# Side-chain changes in a minibinder against an HNH domain-containing protein

The target was an HNH domain-containing protein from Pseudomonadaceae, possibly a single domain of it: MKRISRPDYAPEYAYGVCISAIVDEEERNRMMAAIGDVRDTAVDFIERAIAGSTFELPPLIAGRGEDPIVVADIRKSELVKLYEYYMVQRPLGRKIYDSILLAAEDNCPTCGGIGRPRSLDHYLPKANYPKLSVLPHNLIPACRDCNTDKGNPLFTQPHEQLIHPYFDQACFFDQAWIIATVTHTQPCAITYEASPPGAWRPVDHQRAVNHFDFFDIAKRYSIKAAEELSVLVDQRRSLMRDLPAESFKAYLHSIGDSSTLFPNHWRKVMYKALALDEWFCNSQL

The starting design was a 63-residue minibinder: NEIMEEIKEIAKELFEEYEELKKKAKKSKDKEDKKKLKAMMAILMHLIKILVHIWHELRIAER

Predicted structure:
Amino acid sequence: MKRISRPDYAPEYAYGVCISAIVDEEERNRMMAAIGDVRDTAVDFIERAIAGSTFELPPLIAGRGEDPIVVADIRKSELVKLYEYYMVQRPLGRKIYDSILLAAEDNCPTCGGIGRPRSLDHYLPKANYPKLSVLPHNLIPACRDCNTDKGNPLFTQPHEQLIHPYFDQACFFDQAWIIATVTHTQPCAITYEASPPGAWRPVDHQRAVNHFDFFDIAKRYSIKAAEELSVLVDQRRSLMRDLPAESFKAYLHSIGDSSTLFPNHWRKVMYKALALDEWFCNSQL
Amino acid sequence: NEIMEEIKEIAKELFEEYEELKKKAKKSKDKEDKKKLKAMMAILMHLIKILVHIWHELRIAER
């Protein structure tokens, strides 16, 4: 998984921008009066995202067709509309949306660079956390597959918390916790699994495994690896036919050690496993 | 074809030179000499990756 630089906005900024586009003066003033509460809620969310305790934030639960009051005289639907209309469709709000989306630089942070970011995903669902609807720090660039697979989960236990690319612990981004295995078959293949370091706290281990399984990373990584491996095997059989295994290992390491590949990138993990696999490096093919 | 055979020969030479530099860097006791040797190794590996890419493109074109 890849860290993204946190949004460089004050906690209340996006809310202020969105409500400034409300045409009706009375409605705009009502929404402005809540900005302090929205700011405080945003600060609390950020602190909990850093601490790995977002599961402690109580969700708003509403029955079908209900539109409860959330803060002062403001209803859930009014807050959700800030995202769906004022951030997504109006010019000033859309600038914020686009800046957040571009921060991912063509790599979905959730699936380790397999998908390309297409939209913003609410880390905590806007239906259950309407005060966080336009908070940039609650908006994660995501590819189509990750956004569809995520849906609107509620976290009730610490281990259920998906990895937060802005604020989560460095270990998820800076340490290798995904490993690959070369299957010794004809044709060979790459399989992936979550294998966090033994020194990690049990809850961090559980969160990594949960994230890995939730987004079907094993399958998505293996499909991409199969495409890459087909080309690599062809090159080993042709251009590198007579290359000693030691030199071939050096080549494989040079790809995996690229500074452009973050620790759990599918390609880095793949080439590390290939370089360490004696059967693959010495194989006849 | 003739171009692909020349690429094979160039790749072989680059890998051989890479291995020779690796041996020299491992034996070197001079910090600056070791740093220079490792920089040369990095350049050679970059050239090798370019040749592998060219080889791939030529194999596609041959079909």
């Amino acid at each position: 998984m890849k860290r993204i630089s946190r949004p460089d906005y004050a906690p209340e900024y996006a809310y202020g921008v969105c409500i400034s586009a409300i045409v009706d003066e009375e409605e705009r003033n009502r929404m402005m009066a809540a900005i302090g509460d929205v700011r405080d809620t945003a600060v609390d969310f950020i602190e909990r995202a850093i601490a790995g305790s977002t599961f402690e934030l109580p969700p708003l639960i509403a029955g079908r067709g209900e539109d409860p009051i959330v803060v002062a005289d403001i209803r859930k639907s009014e807050l959700v509309k800030l995202y769906e209309y004022y951030m997504v469709q109006r010019p000033l709000g859309r600038k914020i949306y686009d800046s957040i989306l571009l921060a991912a630089e063509d790599n979905c942070p959730t699936c380790g660079g397999i998908g390309r970011p297409r939209s913003l995903d609410h880390y905590l669902p806007k239906a259950n956390y309407p005060k966080l609807s336009v908070l940039p720090h609650n908006l994660i660039p995501a590819c189509r597959d990750c956004n569809t697979d995520k849906g609107n989960p509620l976290f009730t236990q610490p281990h259920e918390q998906l990895i937060h690319p802005y604020f989560d612990q460095a270990c998820f981004f800076d340490q290798a916790w995904i490993i690959a295995t070369v299957t010794h078959t004809q044709p060979c293949a790459i399989t992936y699994e979550a294998s966090p370091p033994g020194a990690w706290r049990p809850v961090d281990h559980q969160r990594a495994v949960n994230h890995f399984d939730f987004f079907d990373i094993a399958k998505r990584y293996s499909i991409k690896a199969a495409e890459e491996l087909s080309v690599l095997v062809d090159q080993r059989r042709s251009l590198m036919r007579d290359l000693p295994a030691e030199s071939f290992k050096a080549y494989l390491h040079s790809i995996g050690d690229s500074s452009t590949l973050f620790p759990n990138h599918w390609r880095k993990v793949m080439y590390k496993a290939l370089a360490l696999d004696e059967w693959f490096c010495n194989s006849q093919l | 074809n003739e171009i692909m055979e020349e690429i094979k020969e160039i790749a072989k030479e680059l890998f051989e030179e890479y291995e020779e530099l690796k041996k020299k860097a491992k034996k070197s006791k001079d910090k600056e000499d070791k740093k220079k040797l490792k920089a040369m190794m990095a350049i050679l590996m970059h050239l090798i990756k370019i040749l592998v890419h060219i080889w791939h493109e030529l194999r596609i074109a041959e079909r």

The site comprised the target's helical residues Val231, Asp234, Gln235, Glu246, Ser247, Ala250, Tyr251, Ser254 and Ile255, together with loop residues Ser238, Leu239, Met240 and Leu243. The binder laid two helices against this partly hydrophobic, partly polar surface.

Every structure and effect here was computed, with outcomes drawn from comparing predicted interfaces rather than from measurement. Each step mutated the reference, meaning the best design so far, and was judged against it.

## Step 1: M45S

The predicted verdict on M45S was greatly reduced binding. Met45, on the binder's second helix, had packed against the target's Ala250, Tyr251 and Ser254, whereas the serine variant could not be placed reliably on the target. A short, polar side chain presumably left that surface uncovered. The starting design remained the reference.

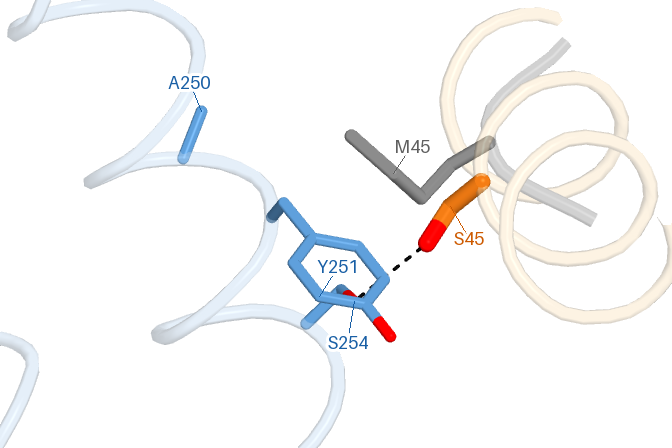
M45S beside the target's Ala250, Tyr251 and Ser254, with the old side chain gray, the new one orange and target residues blue. The close-ups each come from a single predicted structure, whose polar contacts are dashed; a bond that most other predictions lack is treated as absent in the text.

## Step 2: K8Q

With K8Q, predicted binding stayed about level. Lys8, on the first helix, only grazed the target's Ser238 and Leu239, and glutamine did the same while also brushing Arg241. Such a marginal contact apparently had little need of a positive charge. The mutation was not kept.

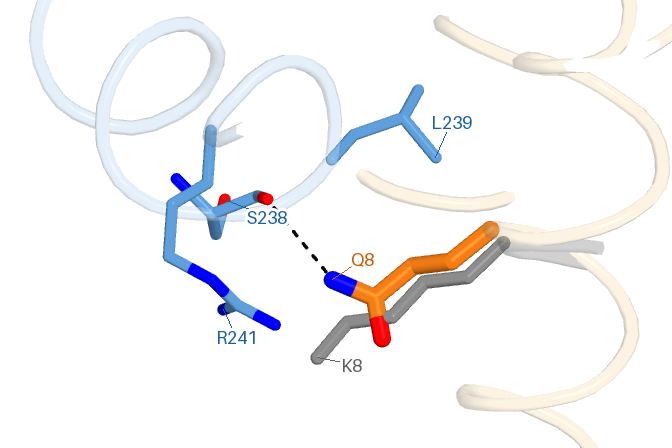
K8Q near the target's Ser238, Leu239 and Arg241.

## Step 3: A11D

After A11D, affinity was expected to fall steeply. Ala11, on the first helix, had rested against the target's Leu239, and with aspartate the model found no convincing arrangement of the complex. Pressing a carboxylate against leucine would cost it water without supplying a polar partner, a likely reason for the loss. Alanine stayed.

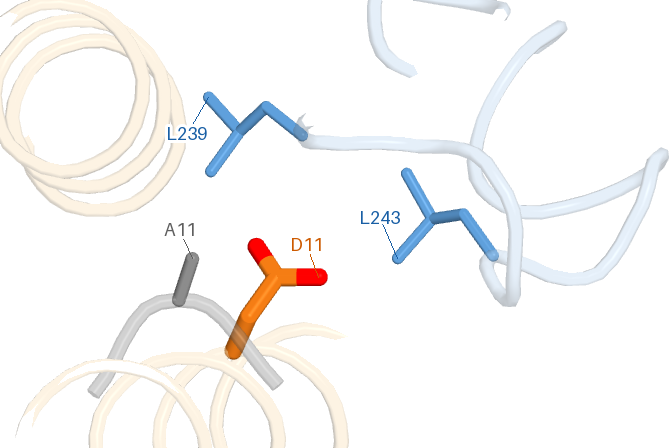
A11D with the target's Leu239 and Leu243.

## Step 4: K49N

The computed result for K49N was essentially unchanged binding. Lys49, on the second helix, had packed against the target's Ser254 and hydrogen-bonded to its backbone. Asparagine still hydrogen-bonded to Ser254, although that packing disappeared, as did the contact between the binder's Ile48 and the target's Tyr251. A neutral polar group seemed an adequate substitute, but lysine was retained.

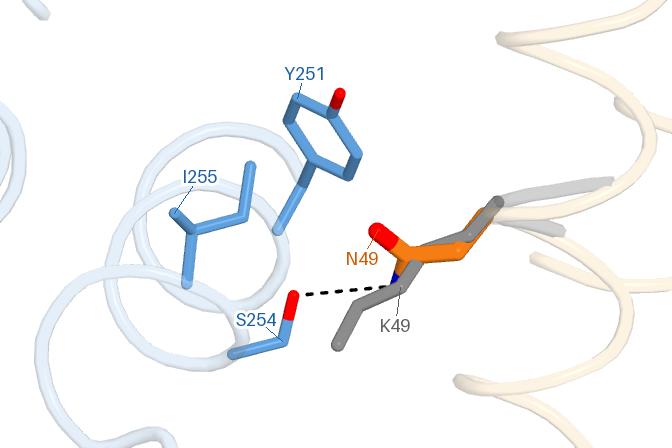
K49N alongside the target's Tyr251, Ser254 and Ile255.

## Step 5: W55V

Modelled binding dropped sharply with W55V. Trp55, on the second helix, had covered the target's Ser238 and Leu239 and hydrogen-bonded to Ser238; the valine variant had no dependable bound position. Valine has neither the indole's broad face nor its hydrogen-bond donor, and this step could not separate those losses. Tryptophan remained.

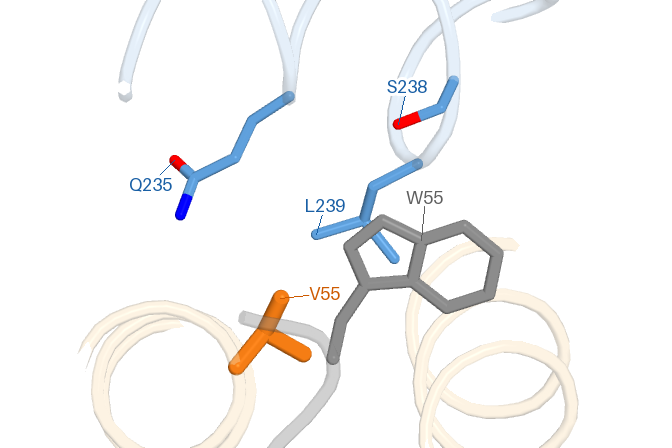
W55V with the target's Gln235, Ser238 and Leu239.

## Step 6: K49T

Given K49T, affinity was predicted to decrease. Threonine gave up lysine's packing and hydrogen bond with the target's Ser254, making only glancing contact with that residue and Tyr251. The binder's Ile48 again lost Tyr251, but that had been tolerated with asparagine, so the missing hydrogen bond was the likelier cause. The reference was unchanged.

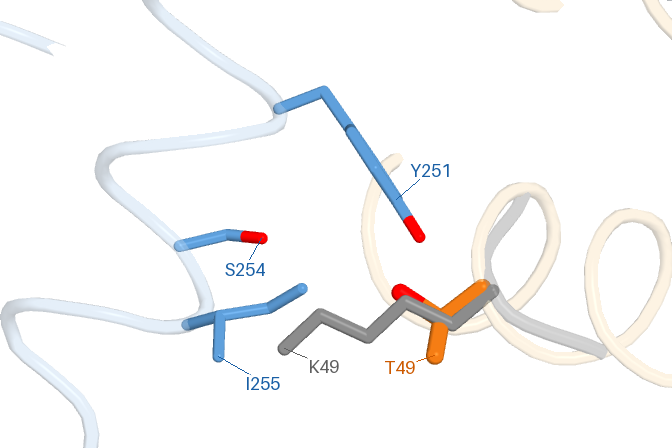
K49T alongside the target's Tyr251, Ser254 and Ile255.

## Step 7: L51W

For L51W, the prediction was much weaker binding. Leu51, on the second helix, had scarcely reached the target's Leu239, yet the tryptophan variant yielded no trustworthy complex. So slight a contact did not explain the result, though the bulky ring may have disturbed the binder's own packing. Leucine was kept.

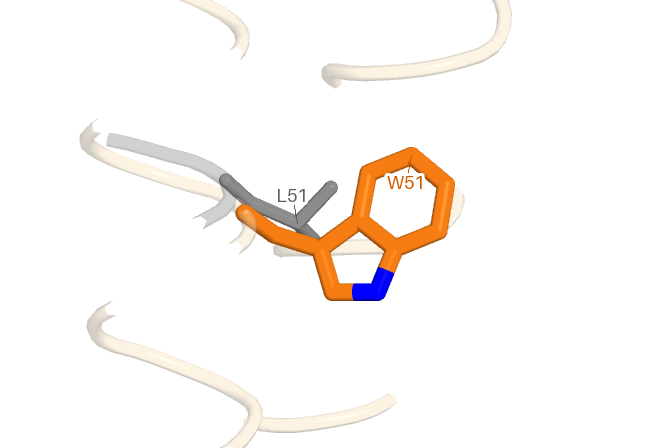
L51W, with no target residue close enough to be drawn.

## Step 8: K49H

Predicted binding rose markedly with K49H. Where lysine had engaged the target's Ser254, histidine hydrogen-bonded to that residue and also packed against Tyr251 and Ile255. Elsewhere, the binder's Lys8 settled onto the target's Leu239, while its Phe15 lost contact with Met240.

The imidazole plausibly suited this spot because it combines polar nitrogens with a flat ring that can lie against hydrophobic neighbours. Lysine and asparagine had supplied a hydrogen bond without that extra packing, and threonine had supplied neither. The K49H design became the reference.

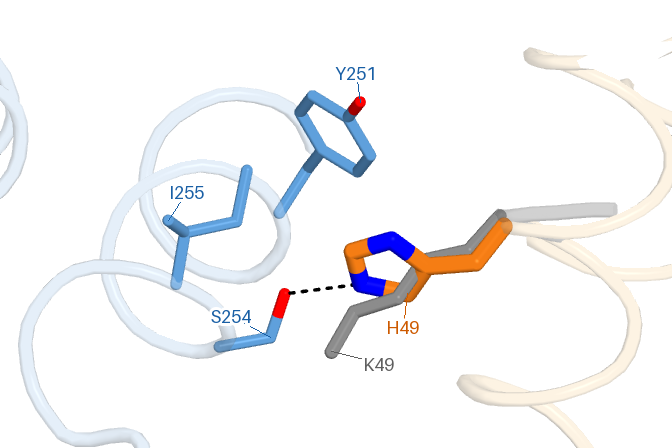
K49H alongside the target's Tyr251, Ser254 and Ile255.

## Step 9: K8Q

On the His49 background, K8Q was expected to leave affinity about where it was. Glutamine preserved lysine's packing on the target's Leu239 and added hydrogen bonds to Arg241 and the backbone of Ser238. Bonds at an interface edge often just replace those made with water, which may be why they brought no clear gain. Lys8 stayed.

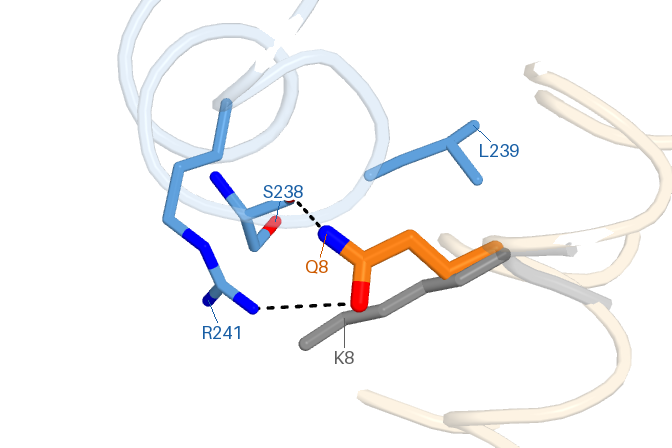
K8Q in the His49 design, near the target's Ser238, Leu239 and Arg241.

## Step 10: K8T

The modelled verdict on K8T was little change in binding. Threonine packed on the target's Leu239 as lysine had, although the binder's Ala11 lost its contact with Leu239 and its Trp55 lost the hydrogen bond to Ser238. Position 8 appeared permissive, and that tryptophan bond looked dispensable here. The mutation was not carried forward.

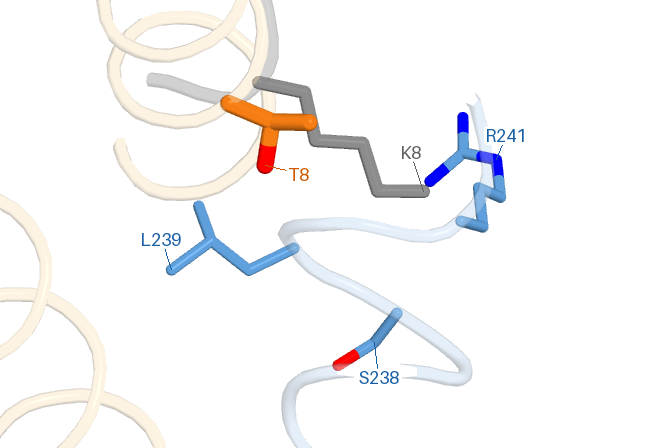
K8T near the target's Ser238, Leu239 and Arg241.

## Step 11: A11Q

With A11Q, computed binding declined. Glutamine packed against the target's Leu239 just as alanine had, so the contacts alone offered no explanation. Taken with the aspartate result, it suggested that a larger polar group fitted poorly beside this leucine. Alanine was retained.

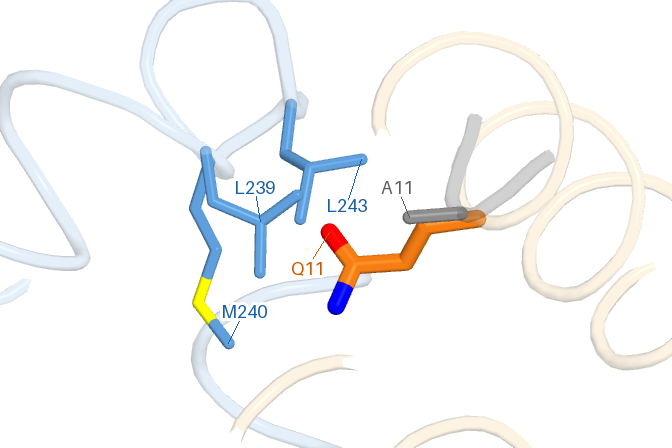
A11Q with the target's Leu239, Met240 and Leu243.

## Step 12: M45Q

After M45Q, affinity was predicted to fall a long way. Methionine's packing on the target's Ala250, Tyr251 and Ser254 gave way to a complex that could not be modelled with confidence. Glutamine is nearly as long as methionine, so this result and the serine one together pointed to a need for hydrophobic character, beyond reach alone. Met45 stayed.

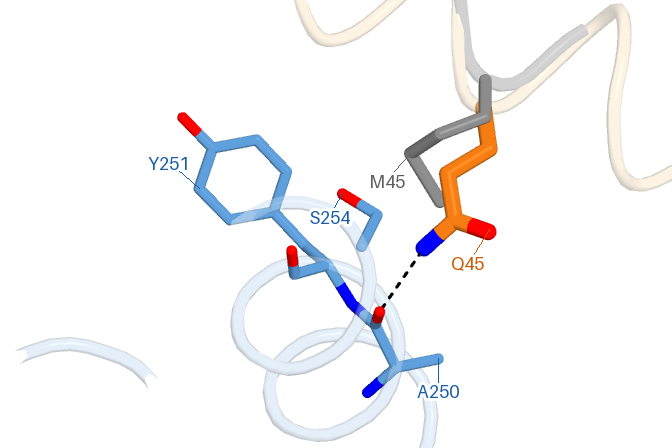
M45Q beside the target's Ala250, Tyr251 and Ser254.

## Step 13: R63Q

The prediction for R63Q was much the same binding as before. This position lay in a loop at the binder's C-terminus, and neither arginine nor glutamine made a persistent contact with the target. Its charge seemed to matter little, and the reference stood.

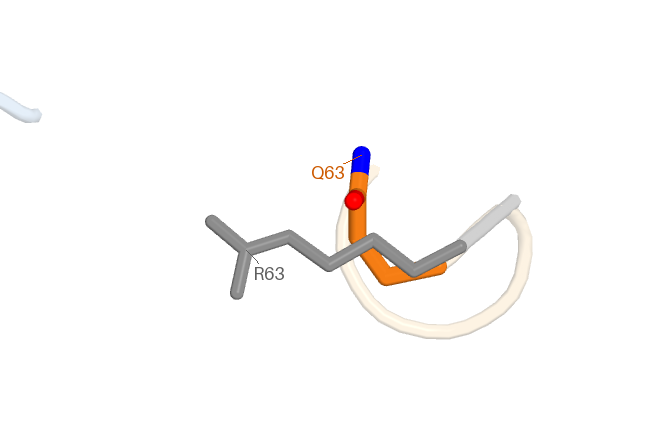
R63Q, with no target residue close enough to be drawn.

## Step 14: F15Y

Predicted binding dropped steeply with F15Y. In the reference, Phe15 on the first helix packed against the target's Leu243, Ser247 and Tyr251, but the tyrosine variant had no reliable placement. The only addition was a hydroxyl, which probably crowded a snug pocket or was buried without a partner. Phenylalanine was kept.

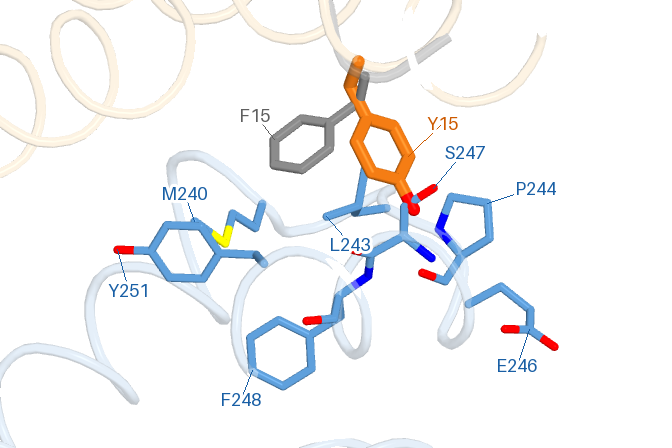
F15Y laid onto the earlier design's pose, among the target's Met240, Leu243, Pro244, Glu246, Ser247, Phe248 and Tyr251.

## Step 15: E19M

Given E19M, affinity was expected to increase. Glu19, on the first helix, had hydrogen-bonded to the target's Ser247; methionine instead packed against both Glu246 and Ser247, while the binder's Met45 lost contact with Ala250. The gain may have come from the new packing, from removing a negative charge near the target's Glu246, or from both. This design, carrying His49 and Met19, became the reference.

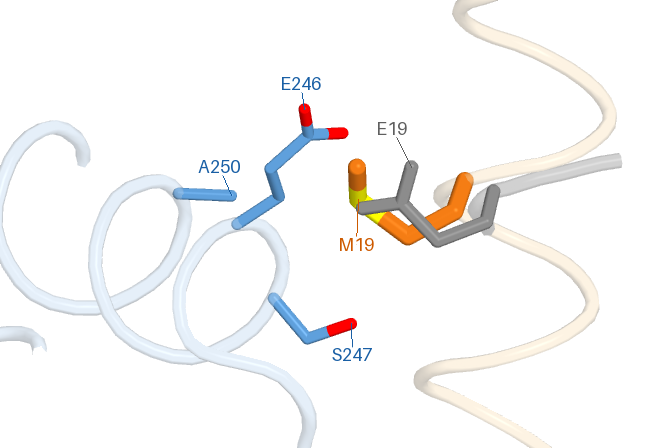
E19M beside the target's Glu246, Ser247 and Ala250.

## Step 16: A11S

The computed outcome of A11S was roughly unchanged binding. Alanine's packing on the target's Leu239 loosened to a light touch with serine. Since serine was tolerated where aspartate and glutamine had not been, small size seemed more important than strict hydrophobicity. The mutation was not adopted.

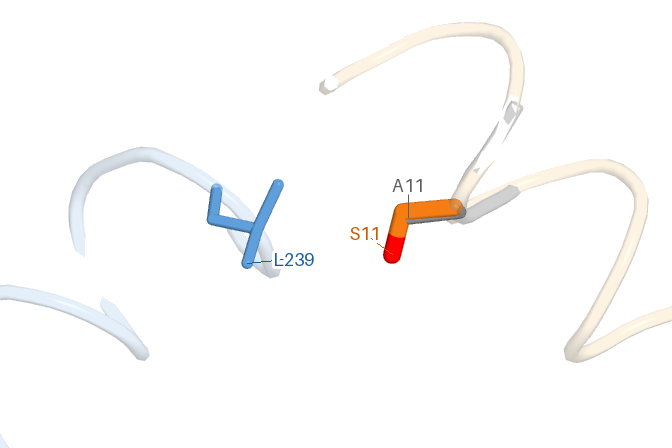
A11S next to the target's Leu239.

## The final design

The best design carried K49H and E19M, and was predicted to bind far better than the start, with a confidently modelled interface. Its sequence was: NEIMEEIKEIAKELFEEYMELKKKAKKSKDKEDKKKLKAMMAILMHLIHILVHIWHELRIAER

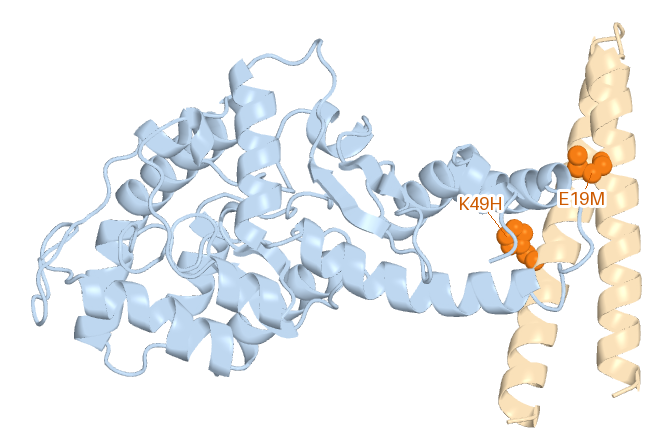
The final complex, with the target pale blue, the binder pale orange and the side chains of the E19M and K49H mutations as orange spheres.

## What this target wants from a binder

The predictions favored close packing around the target's Tyr251 and Leu239. On the binder, that meant phenylalanine at 15, hydrophobic methionine at 45, a large aromatic such as tryptophan at 55, and a small residue at 11. Histidine was favored at 49, where it joined a hydrogen bond to the target's Ser254 with packing on Tyr251 and Ile255, and methionine was preferred to glutamate at 19.

The binder's Tyr18, Ile48, Val52 and His56 added packing, and its Arg59 formed a salt bridge with the target's Asp234, but none of these was varied. Positions 8 and 63 tolerated the substitutions tried. The predictions argued against polar replacements at 45, aspartate or glutamine at 11, an added hydroxyl at 15, threonine at 49, tryptophan's bulk at 51 and a side chain as small as valine at 55.